User: My target is a bacterial antitoxin Xre/MbcA/ParS-like toxin-binding domain-containing protein.

Target sequence: MASAVATIIDGLRQRGGLKGTDVANIATVSPATVSRWMSGTSFPHPKTQLLISDLRYVVDRLAELYNPEETRVWLYSKHRLLNGERAIDLIHSGRADEVLAVIESLDEGSYT

Starting 92-residue minibinder: SNLSPQERRRLEFRRAVGLEMIRKFARGEEVIYDGEPIDQEDADFLARVAGSIPSVPSEIADEFARTVRAYAAGEVSLEELAPVARKFLAAL

This is the structural model for those sequences.
Amino acid sequence: MASAVATIIDGLRQRGGLKGTDVANIATVSPATVSRWMSGTSFPHPKTQLLISDLRYVVDRLAELYNPEETRVWLYSKHRLLNGERAIDLIHSGRADEVLAVIESLDEGSYT
Amino acid sequence: SNLSPQERRRLEFRRAVGLEMIRKFARGEEVIYDGEPIDQEDADFLARVAGSIPSVPSEIADEFARTVRAYAAGEVSLEELAPVARKFLAAL
């Protein structure tokens, strides 16, 4: 049975084009640490659990607007609506709420 | 309840991770964080996970919580914790 982290990472790949190495980068841990989480050999501490959960939720919201490749680009790009910051950096800092607010503003648009 | 979608996802993931650890204990396996056994903070986390599951009677969740804390304190063995973890899982 796949671990909870492996299940999240599979969703990140399918919907946001992200890999375990992206999770390692955003969480500032080694790729080996992420591999151990995926296999169930080790477990993320609670603060890292919040980061992983928030990253997945942001990707799920972006997937309503973009394909996986576009979602990955959006996450790694600096945005004026994020005050020149990258979404991945805000998520790392526990500020995923700011990223979600920007995504909501994009989704509210409706055009013929 | 009144949880936001973000809060609900956090709770669900936290429960999933905690249950994975409880399943390892039920198999008689150690749970290791980066080469270290669980400490008191980790035991408190697992106690909160056990107490958060509505289908489990409070008596069973409380027994697990006391036992996992005692295990993290070195007061009970893994052999003593495992059957308590199995009893908890049987109540899910």

How does this design sit on the target?

Advisor: All structures and outcomes here are computed, with no binder made or measured. The binder's first helix supplies most of the interface. Its Gln6 and Arg10 engage target Asp54, Arg9 pairs with target Asp60, and Phe13 nestles among target residues including Val5, Ile8 and Ile52. Farther along, Glu20 hydrogen-bonds to the backbone of target Ala4, while binder Met21, Lys24 and the following loop gather around target Phe43.

User: How would the binder fare with valine in place of Tyr33?

Advisor: Likely better than the start, making this variant the running best. In the binder's loop, tyrosine touches target Phe43 and His45, whereas valine keeps only His45. Binder Asp34 gains a backbone-to-backbone hydrogen bond with target Phe43, suggesting the loop settles more easily without the ring.

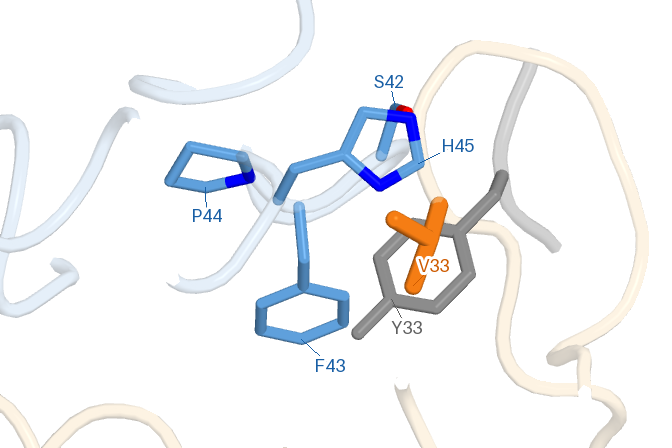
Valine in place of Tyr33 near target Phe43 and His45, with the old side chain gray, the new one orange and target residues blue. These views use one predicted model apiece and draw its polar contacts as dashes; a bond that most other predictions lack is treated as absent in the text.

User: Would methionine in place of Glu20, with isoleucine in place of Val31, loosen its grip?

Advisor: Yes, the predicted grip loosens greatly. Methionine touches target Ala4 but cannot reproduce glutamate's hydrogen bond to its backbone. Isoleucine, like valine, rests against target Phe43. The lost bond is a plausible cause, though the replacements are not separated.

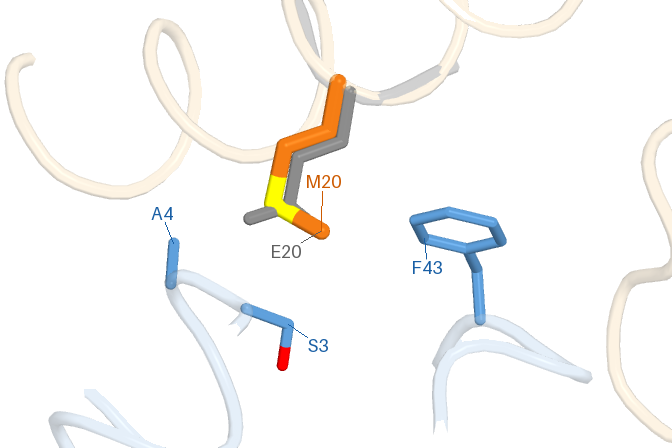
Methionine in place of Glu20, near target Ser3, Ala4 and Phe43.

User: Evaluate phenylalanine in place of Glu20.

Advisor: It probably underperforms the running best by a wide margin. The ring keeps contact with target Ser3 and Phe43 but loses the Ala4 bond, suggesting this spot needs a hydrogen-bond acceptor. The backbone of binder Arg10 also loses its bond to target Ser53.

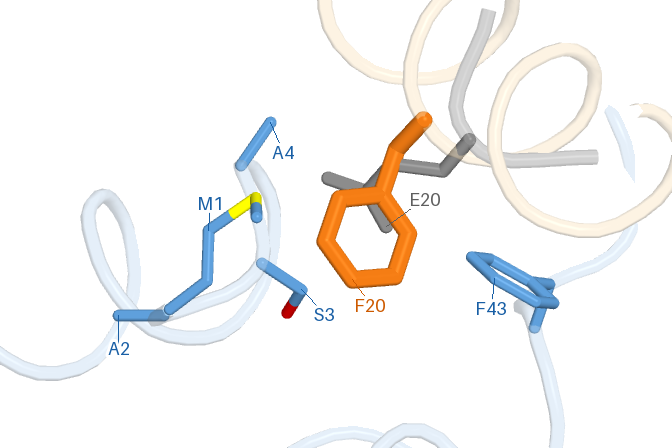
Phenylalanine in place of Glu20, near target Ser3, Ala4 and Phe43.

User: How does phenylalanine in place of Val33 look for binding?

Advisor: Poor; predicted binding deteriorates. Phenylalanine adds target Phe43 and Pro44 to valine's His45 contact, yet like tyrosine it trails valine. An aromatic ring may fit this loop awkwardly despite touching more of the target.

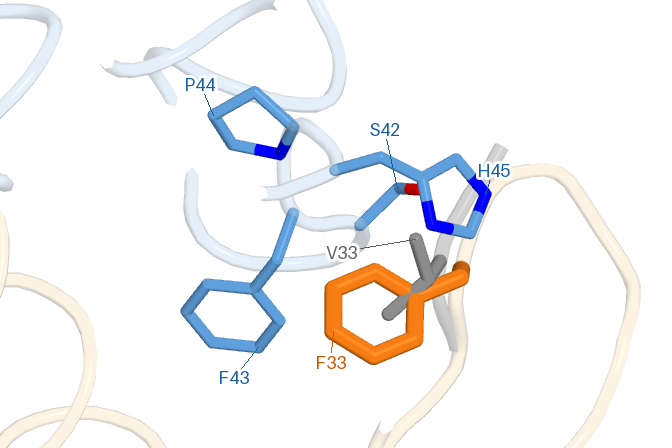
Phenylalanine in place of Val33, near target Phe43, Pro44 and His45.

User: Were the binder to carry valine in place of Phe13, how would it fare?

Advisor: Likely on par with the running best, so Phe13 stays. Valine retains target Ile8 and Ser53 but gives up Ala4, Val5, Gln49 and Ile52. New contacts may compensate: binder Val17 reaches target Phe43, and the backbone of binder Gly35 bonds to target Ser42.

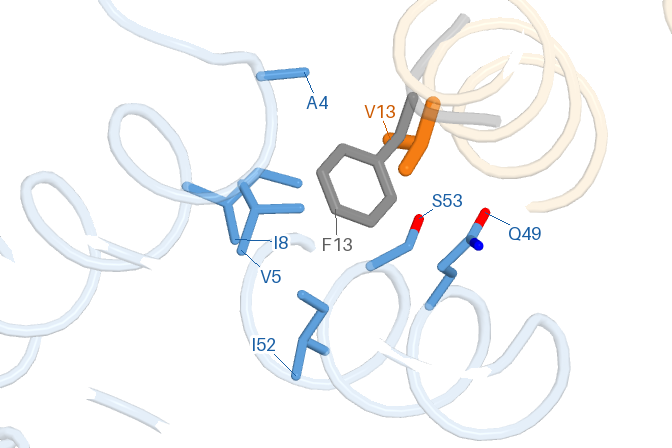
Valine in place of Phe13, near target Val5, Ile8, Ile52 and Ser53.

User: Would aspartate in place of Val17 cost it grip?

Advisor: Yes, the modelled grip is far weaker. Valine lies against target Gln49; aspartate hydrogen-bonds to it and touches Phe43, while binder Val33 loses target His45. Partly burying a charge on this helix face may cost more than the new bond repays.

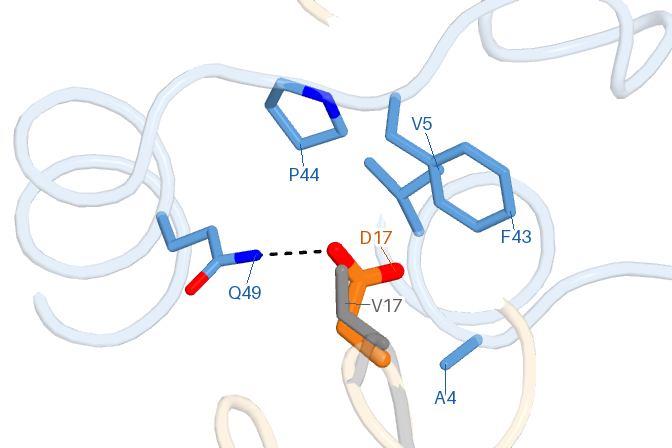
Aspartate in place of Val17, near target Phe43 and Gln49.

User: Assess tyrosine in place of Pro5.

Advisor: It probably underperforms the running best. Either residue meets target Tyr57 from the start of the first helix. However, binder Arg9 loses that tyrosine and Arg10 loses its backbone bond to target Ser53, while binder Arg14 gains a bond to target Pro46. The larger ring may shift the helix.

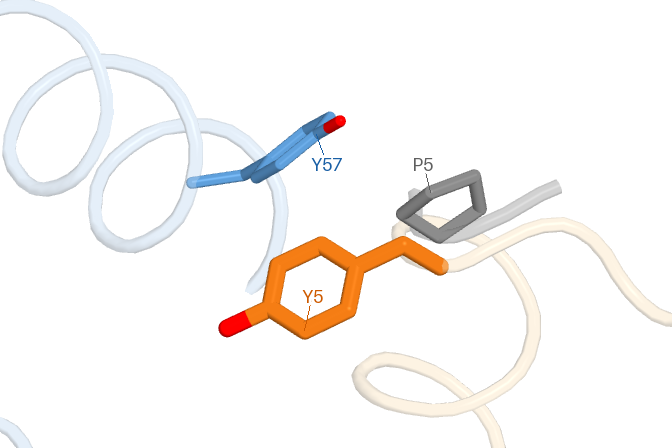
Tyrosine in place of Pro5, near target Tyr57.

User: How does aspartate in place of Glu20 look?

Advisor: Promising: predicted binding improves, and Asp20 joins Val33 in the running best. It preserves the contacts with target Ser3 and Phe43 and the bond to Ala4, while binder Lys24 gains a hydrogen bond to the backbone of target Gly40. The shorter acid may hold the same anchor with less flexibility to surrender.

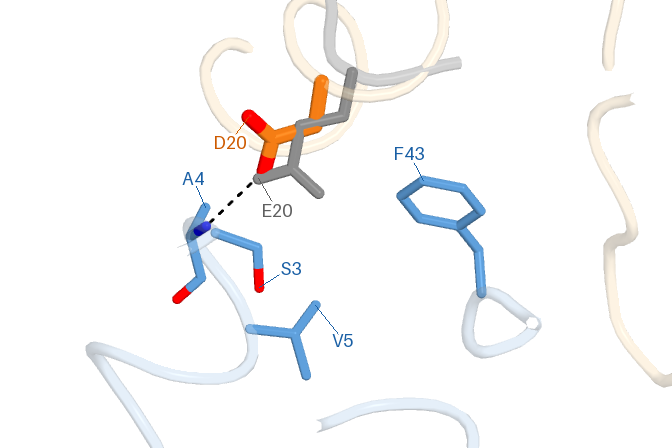
Aspartate in place of Glu20, near target Ser3, Ala4 and Phe43.

User: How would it fare with glutamine in place of both Arg10 and Val17?

Advisor: Likely far worse than the running best. Position 10 still touches target Leu50, but its salt bridge to Asp54 becomes an ordinary hydrogen bond. Gln17 adds target Pro44 to Phe43 and Gln49, placing a polar amide in a largely nonpolar setting. Either replacement could be responsible.

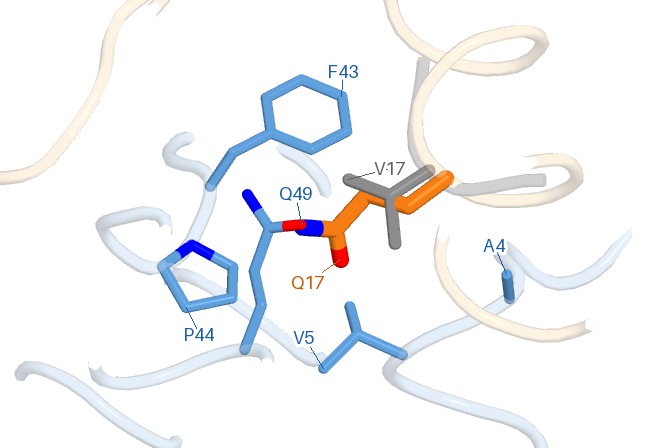
Glutamine in place of Val17, near target Phe43, Pro44 and Gln49.

User: Would isoleucine in place of Phe13 weaken its hold?

Advisor: Yes, its hold is expected to weaken. Of the ring's target partners, only Ile8 and Ser53 remain. Binder Pro5 also loses target Tyr57, though binder Val17 gains target Val5. Valine at position 13 keeps the same partners without a penalty, so losing the ring's contacts does not fully explain this.

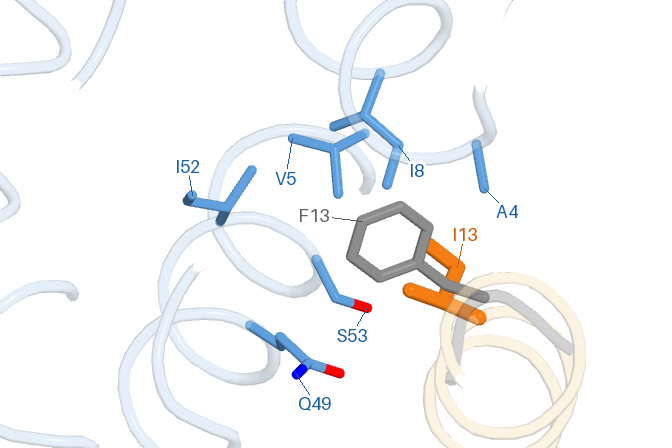
Isoleucine in place of Phe13, near target Val5, Ile8, Ile52 and Ser53.

User: Evaluate threonine in place of Lys24.

Advisor: It probably matches the running best. Threonine loses lysine's bond to target Gly40 and only grazes Phe43, while binder Arg14 gains a hydrogen bond to target Gln49. The lysine's contacts seem dispensable or readily offset.

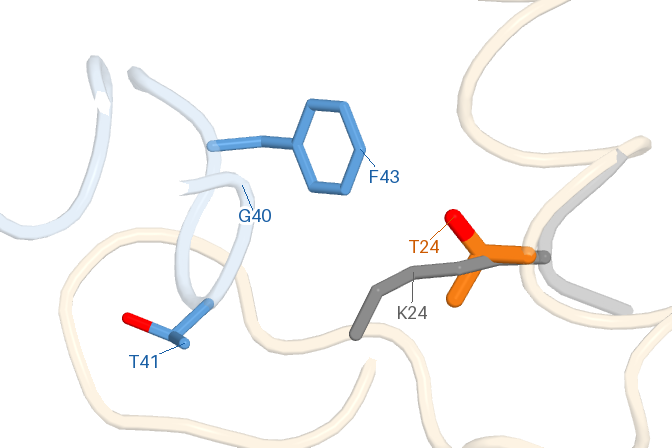
Threonine in place of Lys24, near target Gly40 and Phe43.

User: How does tyrosine in place of Arg9 look?

Advisor: Unremarkable, with computed binding unchanged. The salt bridge to target Asp60 disappears, but the ring keeps Tyr57 and adds Ile8, Ser53 and Arg56. Broader packing may balance the lost charge pair. Elsewhere, binder Val17 gains target Val5, while binder Pro5 and Phe13 lose target Tyr57 and Ile52, respectively.

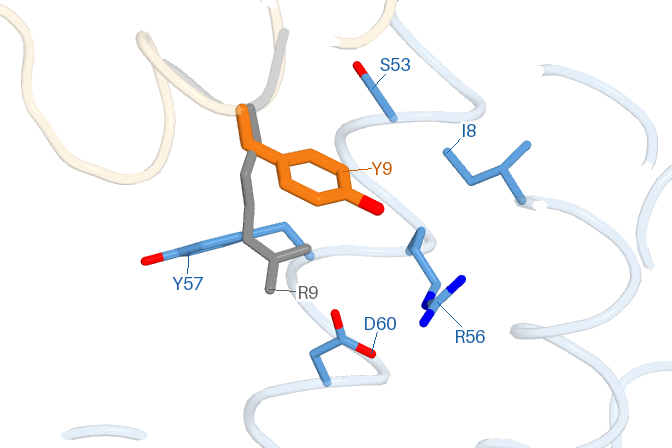
Tyrosine in place of Arg9, near target Ile8, Arg56, Tyr57 and Asp60.

User: Were it to carry tryptophan in place of Lys24, how would it fare?

Advisor: Likely level with the running best. Tryptophan leans on target Gly40 and Phe43 without lysine's hydrogen bond. Together with threonine, this suggests a position tolerant of very different side chains.

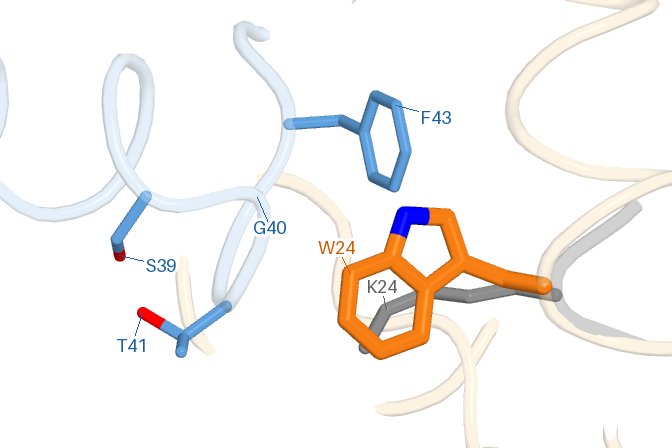
Tryptophan in place of Lys24, near target Gly40 and Phe43.

User: Would it lose grip with tryptophan in place of Arg14?

Advisor: No, its predicted grip stays about the same. Arginine only brushes target Gln49 and Leu50, and tryptophan merely skims Pro46 and Gln49. Neither seems engaged enough to contribute much.

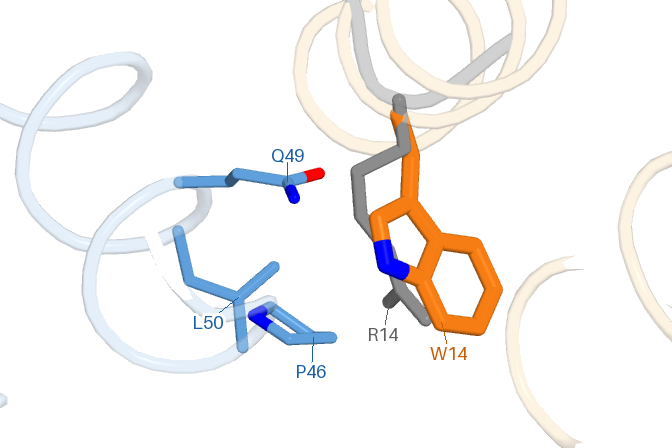
Tryptophan in place of Arg14, near target Pro46, Gln49 and Leu50.

User: Assess glutamine in place of Asp34.

Advisor: It probably matches the running best, so Asp34 stays. This loop position keeps its backbone pairing with target Phe43 and contact with His45, adding packing against Pro44 and hydrogen bonds with Ser42 and the His45 backbone. The contacts do not explain the lack of gain.

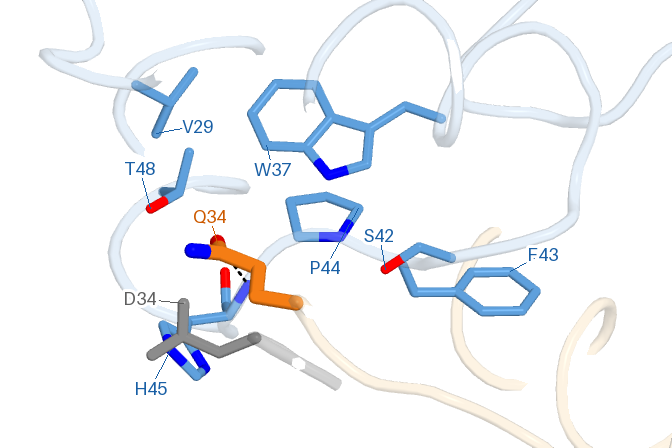
Glutamine in place of Asp34, near target Ser42, Phe43, Pro44 and His45.

User: How does arginine in place of Val33 look?

Advisor: Neutral, with predicted binding about the same, so valine remains. Arginine keeps target His45 and adds Pro44. Since this long, flexible chain is tolerated, the aromatic residues' disadvantage here may come from shape or rigidity more than size.

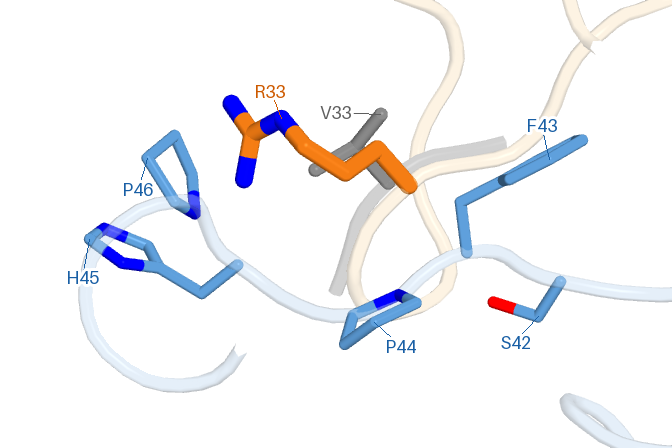
Arginine in place of Val33, near target Pro44 and His45.

User: How would it fare with glutamine in place of Arg14 and alanine in place of Phe45?

Advisor: Likely better, and both enter the running best. The old side chains only graze the target. Gln14 now rests against target Leu50, and Ala45, on the second helix, against target Pro46. The backbone of binder Ile32 gains a bond to target Ser42, while binder Asp20 loses target Ser3 and binder Asp34 loses its pairing with target Phe43. Smaller side chains may let the binder reseat, but neither replacement can be credited alone.

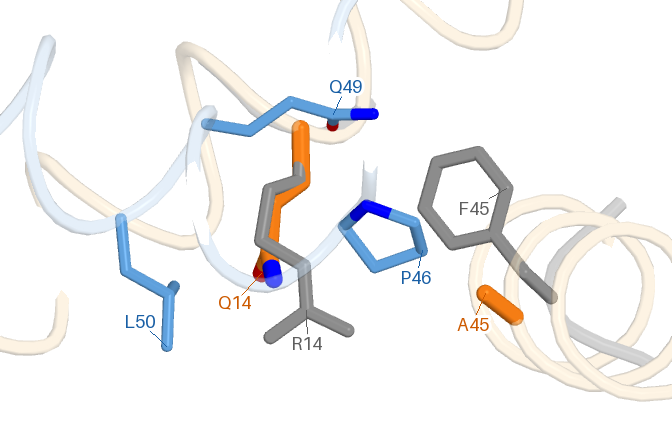
Glutamine in place of Arg14 and alanine in place of Phe45, near target Pro46, Gln49 and Leu50.

User: Which design is best overall, and what does this target want?

Advisor: The best carries Gln14, Asp20, Val33 and Ala45. It is predicted to bind far better than the start, with a confidently modelled interface.

Its sequence: SNLSPQERRRLEFQRAVGLDMIRKFARGEEVIVDGEPIDQEDADALARVAGSIPSVPSEIADEFARTVRAYAAGEVSLEELAPVARKFLAAL

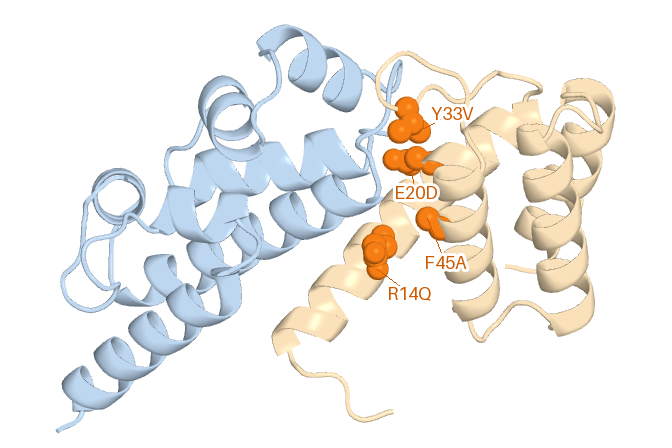
The final complex, with the target pale blue, the binder pale orange and side chains that differ from the start as orange spheres.

The predictions favor a helix with an acid at binder position 20, preferably aspartate, to accept a hydrogen bond from the backbone of target Ala4. They support keeping a small nonpolar residue at 17 and phenylalanine at 13 against the patch around target Ile8, although valine is tolerated there. Binder Gln6 and Arg10 remain paired with target Asp54, and binder Met21 and Val31 cover target Phe43, though none of these is varied alone.

Valine suits loop position 33, and glutamine at 14 with alanine at 45 is favored as a pair. Positions 9, 24 and 34 accept the replacements tried without predicted gain. The predictions disfavor nonpolar residues at 20, aspartate at 17, glutamine at both 10 and 17, isoleucine at 13, tyrosine at 5 and aromatic rings at 33.